# Reading a minibinder's interface with a YhcH/YjgK/YiaL family protein

The starting design is an 83-residue helical minibinder that sits against a loop-rich surface of a YhcH/YjgK/YiaL family protein from Gammaproteobacteria. All structures and binding effects here are computed estimates, and only experiments could confirm them.

Target sequence: MLVGNTQPTLMTKSYPVVVQNVLEYLNSLDTQSLGLGRHELPSFESNRVWFVVLEYEKEPLENFQPEVHKYHSDLQIVLRGSETMAWSFDTGEHIDAEPYLEHRDLQFYKAEGVELNFIKATPNQFYLFTPNIVHVTNIEDGNSEPVRKLVVKIHNDLLEAK

Starting binder sequence: MNRKEKRLRALRLIDNLYFYVRMLRREEYVIKSMEYFRRLIQFKKELPDDKELVKSMEELAEFFLRQPHVPESVKELAREILQ

The predicted pose of the binder on its target:
Amino acid sequence: MLVGNTQPTLMTKSYPVVVQNVLEYLNSLDTQSLGLGRHELPSFESNRVWFVVLEYEKEPLENFQPEVHKYHSDLQIVLRGSETMAWSFDTGEHIDAEPYLEHRDLQFYKAEGVELNFIKATPNQFYLFTPNIVHVTNIEDGNSEPVRKLVVKIHNDLLEAK
Amino acid sequence: MNRKEKRLRALRLIDNLYFYVRMLRREEYVIKSMEYFRRLIQFKKELPDDKELVKSMEELAEFFLRQPHVPESVKELAREILQ
Repeated sequence: MLVGNTQPTLMTKSYPVVVQNVLEYLNSLDTQSLGLGRHELPSFESNRVWFVVLEYEKEPLENFQPEVHKYHSDLQIVLRGSETMAWSFDTGEHIDAEPYLEHRDLQFYKAEGVELNFIKATPNQFYLFTPNIVHVTNIEDGNSEPVRKLVVKIHNDLLEAK
Repeated sequence: MNRKEKRLRALRLIDNLYFYVRMLRREEYVIKSMEYFRRLIQFKKELPDDKELVKSMEELAEFFLRQPHVPESVKELAREILQ
């Protein structure tokens, strides 16, 4: 898991190179005006890096199942509003709530026994959830403002590249 | 639209539906999901020999059917994918 800043003046070369390149591209866009749903990045293959623009009302934690990915990382960036996110380690002990969904590289776990660590996600921050990080997002935080968010999917081969 | 373009369009609809599933308490996402499932039903008829795409559609449909909060109007369309 990596937490950092999306603002150009606060970026650091210690971020993975693919993260720096993605943030540089996103900072060149008017992300507040992008349409909802999937978008491509010109310098990446569409199945290796893409992003989704979402808008939603937050919900109680109990409405969500913890999730993890095997081959992709989520780079999550709140654009407007705020939310609670949660994370845990994938210990190998968790119980599947769903069959593994191959198309989405998505495994849901039953919430029982998953010890969650909570964070408040606000604009100008990113949260990179790698495959070994179980996460829950969209959680209510006492603020009724709807959330606008980017979720960037990055294939782990690009995070491991030298 | 050629086969490659149809396949790409269908895959994008599938991706969007996986994100929309947690938002189906809102009517606007229910309407969008119903529209997208109708388009996927049509793409399945047009590309029946694309086994990977059909498998991805069926995986999505089965997932929606297991979700207790998904409205019956959306579940009916997900069942049509599996027929």

The binder's first helix runs past target R38, across the strand residues V52 and L54, and alongside H103 and R104. The following loop and the start of helix 2 meet the target between E55 and N63. Helix 3 lies along the target's E98–H103 segment, with binder F63 also reaching target F108. Each candidate is a single edit of the current lead, initially this starting design.

## 1. N16I

N16I, in helix 1, gives a large predicted gain. The asparagine hydrogen bonds to the backbone of target R38, whereas isoleucine rests against L36 and G37 in the same loop. Binder L11 and R12 also settle against this loop, while helix 1 loses contacts with target H103. A nonpolar fit here seems to be worth more than the hydrogen bond. This candidate becomes the current lead.

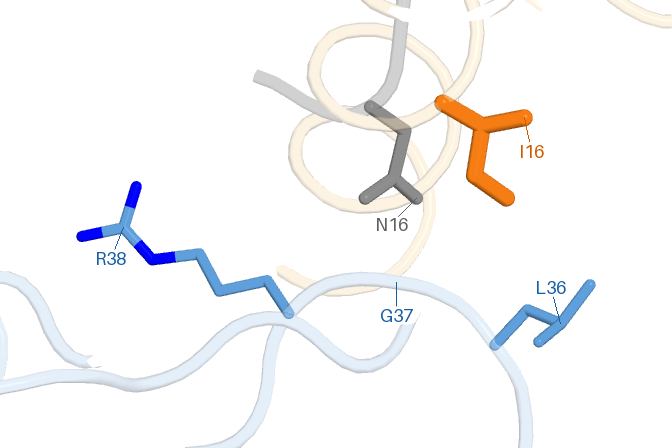
N16I beside target L36, G37 and R38, with the old side chain gray, the new one orange and target residues blue. Throughout, dashed lines are the polar contacts of just the one model drawn; the description keeps to bonds found in a majority of the models.

## 2. Y29L

With Y29L, in helix 2, predicted affinity falls. The tyrosine only grazes target Y56 and E57, and leucine makes no lasting contact. The tyrosine's longer reach may matter, though binder E59 also loses its hydrogen bond to the backbone of target R104. Y29 stays.

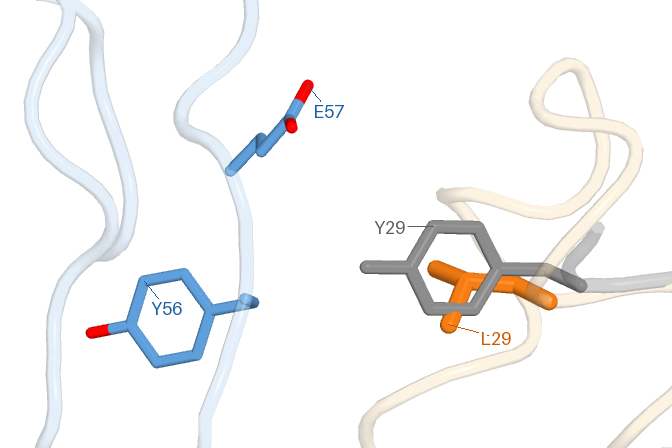
Y29L with target Y56 and E57.

## 3. F63S

F63S scores far below the current lead. From helix 3, the phenylalanine lies against target E98, L101 and F108. Serine still touches L101 and hydrogen bonds to E98, but no longer reaches F108. The new bond apparently cannot make up for the ring's coverage of a largely hydrophobic patch, and the edit is dropped.

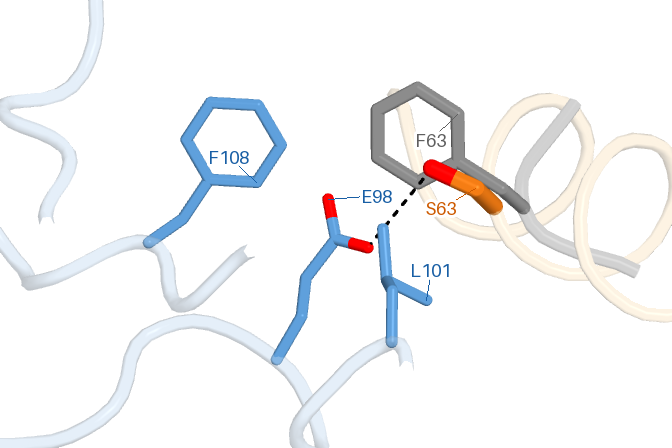
F63S among target E98, L101 and F108.

## 4. I16F

I16F brings a large predicted loss. Phenylalanine meets target L36 and G37, as isoleucine does, but binder L11 and R12 lose their hold on the G37–R38 stretch. The bulkier ring probably keeps the neighbouring turn of helix 1 from seating against the loop. Isoleucine is retained.

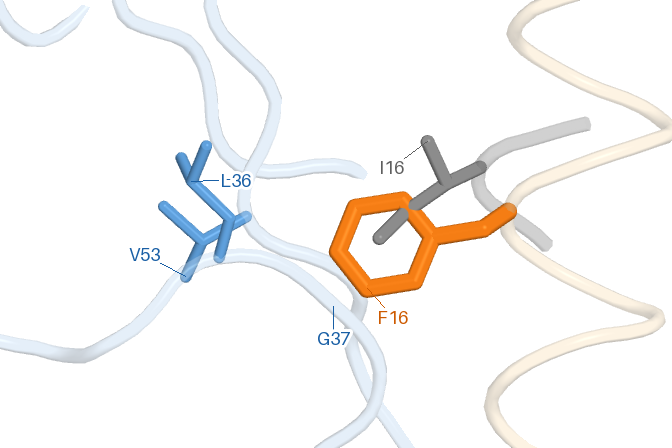
I16F near target L36, G37 and V53.

## 5. Q67H

The modelled interface deteriorates with Q67H, just beyond helix 3. Glutamine hydrogen bonds to target E98, while histidine finds no stable partner. Histidine can donate a hydrogen bond too, but its rigid ring presumably cannot place the donor where the flexible amide does. The current lead keeps Q67.

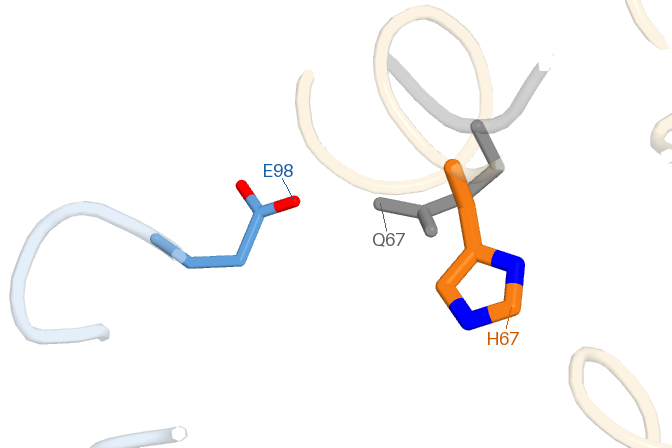
Q67H and target E98.

## 6. R22M

R22M, at the end of helix 1, leaves predicted affinity essentially unchanged. Arginine leans on target F64 and forms a salt bridge with target E67; methionine preserves only the F64 contact. This suggests that the nonpolar part of the side chain does the useful work, with little net return from the charge pair. The edit is not carried forward.

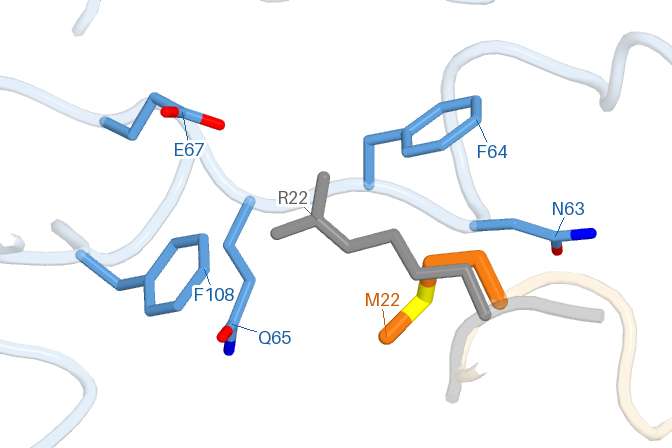
R22M with target F64, E67 and nearby residues.

## 7. D15G

Predicted affinity falls sharply with D15G. The aspartate, in helix 1, touches target V52 and pairs with the positive charge of target R104. Glycine does neither, and the contacts of binder L11 with target R38 and of binder E59 with the R104 backbone also disappear. Losing the salt bridge is a likely cause, perhaps compounded by glycine's tendency to loosen a helix. D15 remains.

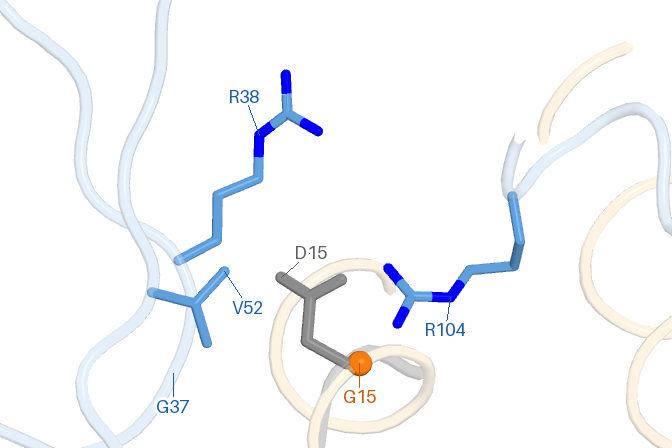
D15G among target G37, R38, V52 and R104.

## 8. R66A

R66A, in helix 3, scores far below the current lead and is set aside. Arginine forms a salt bridge with target E98 and lies against P99. The alanine variant cannot be placed reliably on the target, so its contacts cannot be interpreted. The loss of both charge and reach is a plausible explanation.

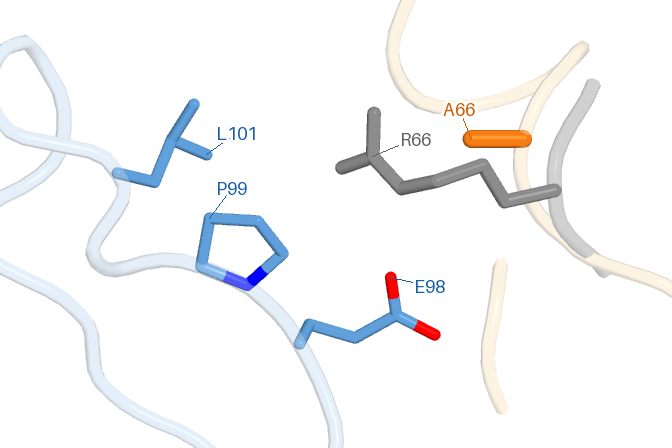
R66A with target E98, P99 and L101.

## 9. R25Q

R25Q, in the loop after helix 1, produces a large predicted loss. Arginine only brushes target N63, while glutamine makes a hydrogen bond to target E59, so the contacts do not explain the result. Removing a positive charge near an acidic target loop could contribute, but that is conjecture. R25 is kept.

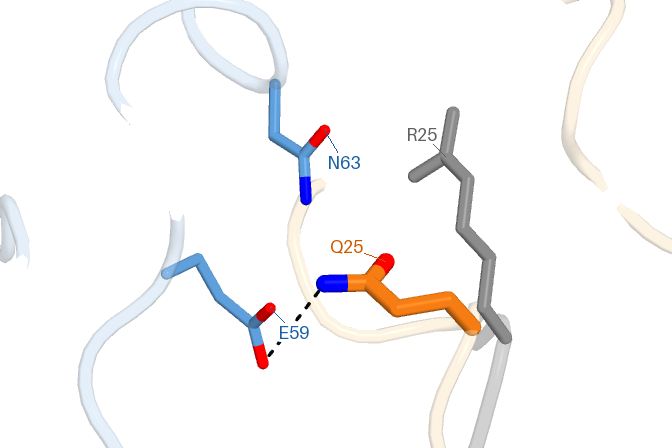
R25Q near target E59 and N63.

## 10. I16K

With I16K, the modelled interface deteriorates markedly. Lysine gives up isoleucine's fit against target L36 and G37, retaining only a glancing touch on G37. Binder R12 also leaves G37, and binder R26 loses a salt bridge to target E59. A flexible, charged side chain appears poorly suited to this small nonpolar surface, and I16 stays.

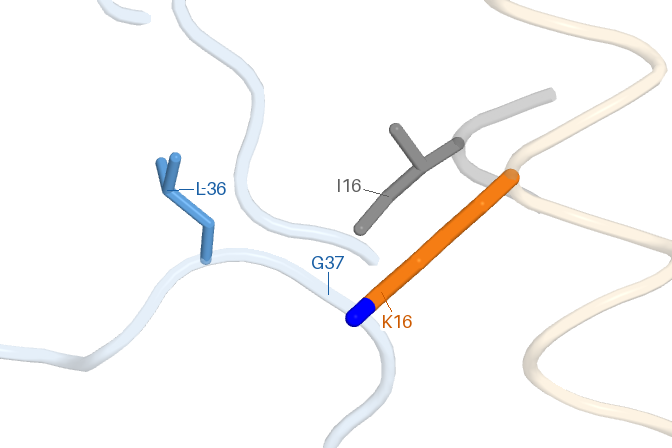
I16K beside target L36 and G37.

## 11. L8R

L8R, early in helix 1, makes predicted affinity fall steeply. Leucine lies against target R38, whereas the new arginine has no persistent contact, and binder L11 and R12 lose contacts with the same loop. Repulsion between the arginines may add to the cost of the lost packing. The edit is discarded.

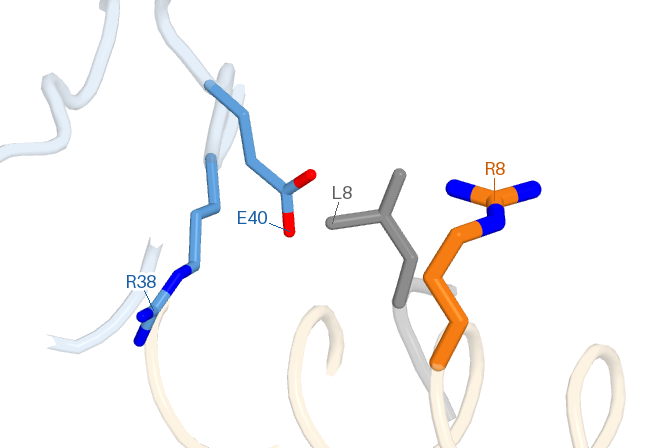
L8R with target R38 and E40.

## 12. E28K

E28K, in helix 2, scores above the current lead. Glutamate has no stable partner on the target, but lysine forms a salt bridge with target E57. Reversing the charge probably helps both by adding this pair and by removing an acid from beside an acidic loop. The current lead is now N16I+E28K.

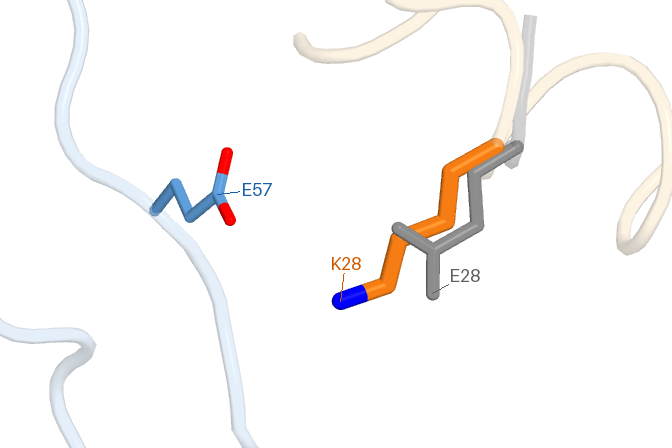
E28K and target E57.

## 13. R66K

R66K results in a large predicted loss. Lysine keeps the positive charge, yet only skims target E98 and P99, where arginine makes a salt bridge and packs closely. Taken with R66A, this suggests that the site depends on arginine's length and broad, flat guanidinium group. R66 is retained.

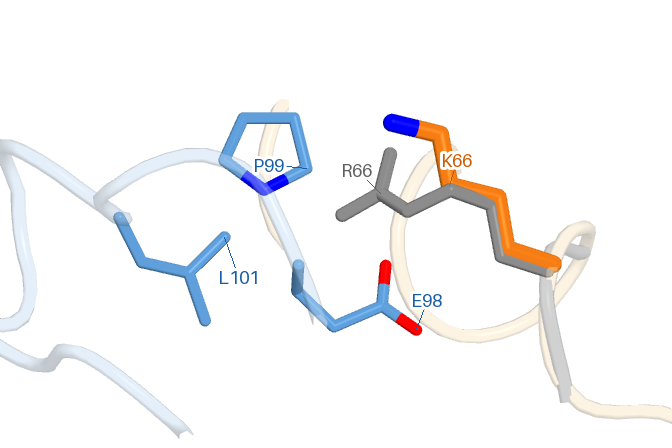
R66K near target E98, P99 and L101.

## 14. K28V

Predicted affinity falls with K28V. The salt bridge to target E57 disappears, and valine puts no contact in its place. Since both glutamate and neutral valine fare worse than lysine, the charge pair itself seems to contribute. Lysine stays in the current lead.

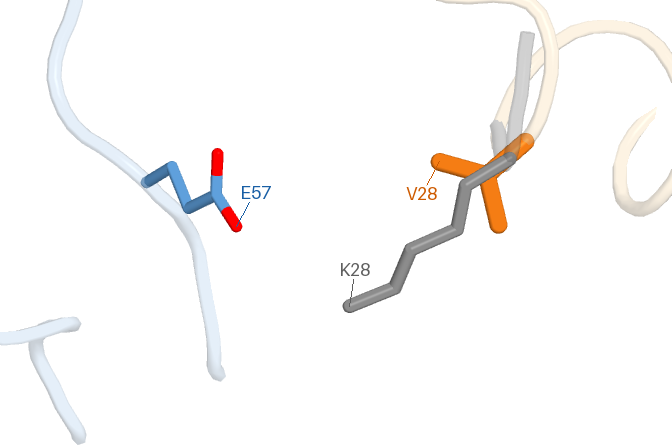
K28V beside target E57.

## 15. F19V

The modelled interface improves with F19V, in helix 1. In the current lead, phenylalanine rests on target L54; valine touches both L54 and Y56 along that strand. A compact, branched side chain may sit more snugly here than the ring, reaching more of the strand despite being smaller. The edit is carried forward, giving N16I+F19V+E28K.

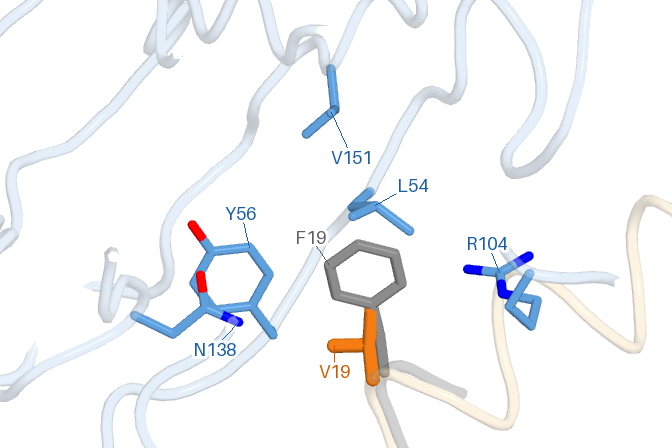
F19V with target L54, Y56 and surrounding residues.

## 16. R12L

R12L, also in helix 1, scores below the current lead. R12 touches target G37 and hydrogen bonds to the R38 backbone; leucine contacts L36 and G37 without that bond. Binder L8 and D15 lose their packing against target R38, and I16 comes off L36. New interactions, including a salt bridge from binder K4 to target E40, apparently do not compensate. The edit is dropped.

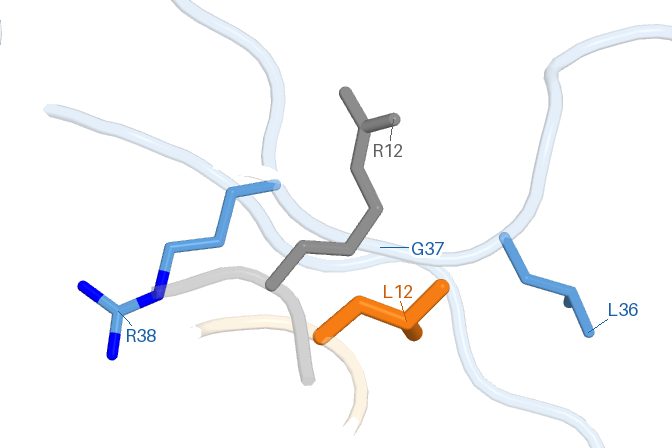
R12L alongside target L36, G37 and R38.

## 17. R12S

R12S yields a predicted gain and joins the current lead. Serine preserves both the contact with target G37 and the hydrogen bond to the R38 backbone. Binder K4 gains a salt bridge to target E40, while D15 stops packing against R38. Both shifts also occur with leucine, so they cannot alone explain the gain. Serine may benefit from keeping the backbone bond without placing a bulky positive group beside target R38.

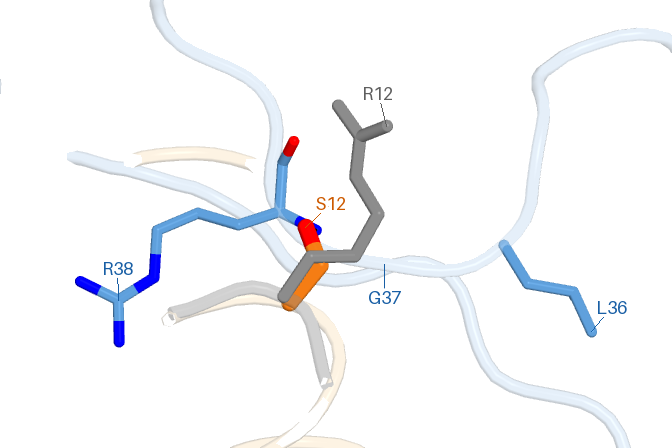
R12S next to target L36, G37 and R38.

## The resulting design

The best design overall is R12S+N16I+F19V+E28K. It scores far above the starting design, and its interface is predicted with confidence.

Final binder sequence: MNRKEKRLRALSLIDILYVYVRMLRREKYVIKSMEYFRRLIQFKKELPDDKELVKSMEELAEFFLRQPHVPESVKELAREILQ

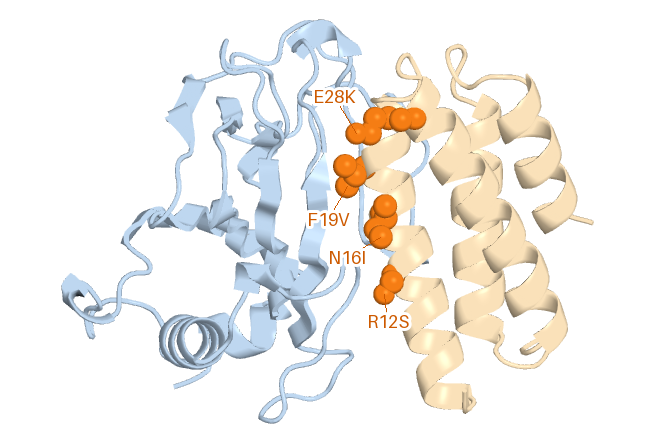
The whole final complex, with the target pale blue, the binder pale orange and side chains that differ from the start as orange spheres.

## What this target wants from a binder

Along the target's L36–R38 loop and the adjacent strand, the predictions favor a closely fitted helix 1: leucine at binder position 8, a small hydrogen-bonding serine at 12, and compact, branched hydrophobics at 16 and 19. Aspartate at 15 complements target R38 and R104, forming salt bridges with both in the final model. Position 22 is more tolerant, with arginine and methionine serving about equally against target F64.

Near target E57 and E59, the predictions favor positive charge, clearly lysine at binder position 28 and, for less evident reasons, arginine at 25. Tyrosine is preferred to leucine at 29. Around target E98, they favor an aromatic ring at binder position 63 to cover target L101 and F108, arginine at 66 for the salt bridge, and glutamine at 67 for a hydrogen bond. Binder E59 also bonds to the backbone of target E102–R104, although no edit tests it.

The changes to avoid, on these predictions, are a bulky ring or a lysine at 16, a positive charge at 8 facing target R38, and a hydrophobic residue at 12 that gives up the backbone bond. Cutting back D15, F63 or R66 carries a large predicted cost, and at 66 even lysine is a poor substitute.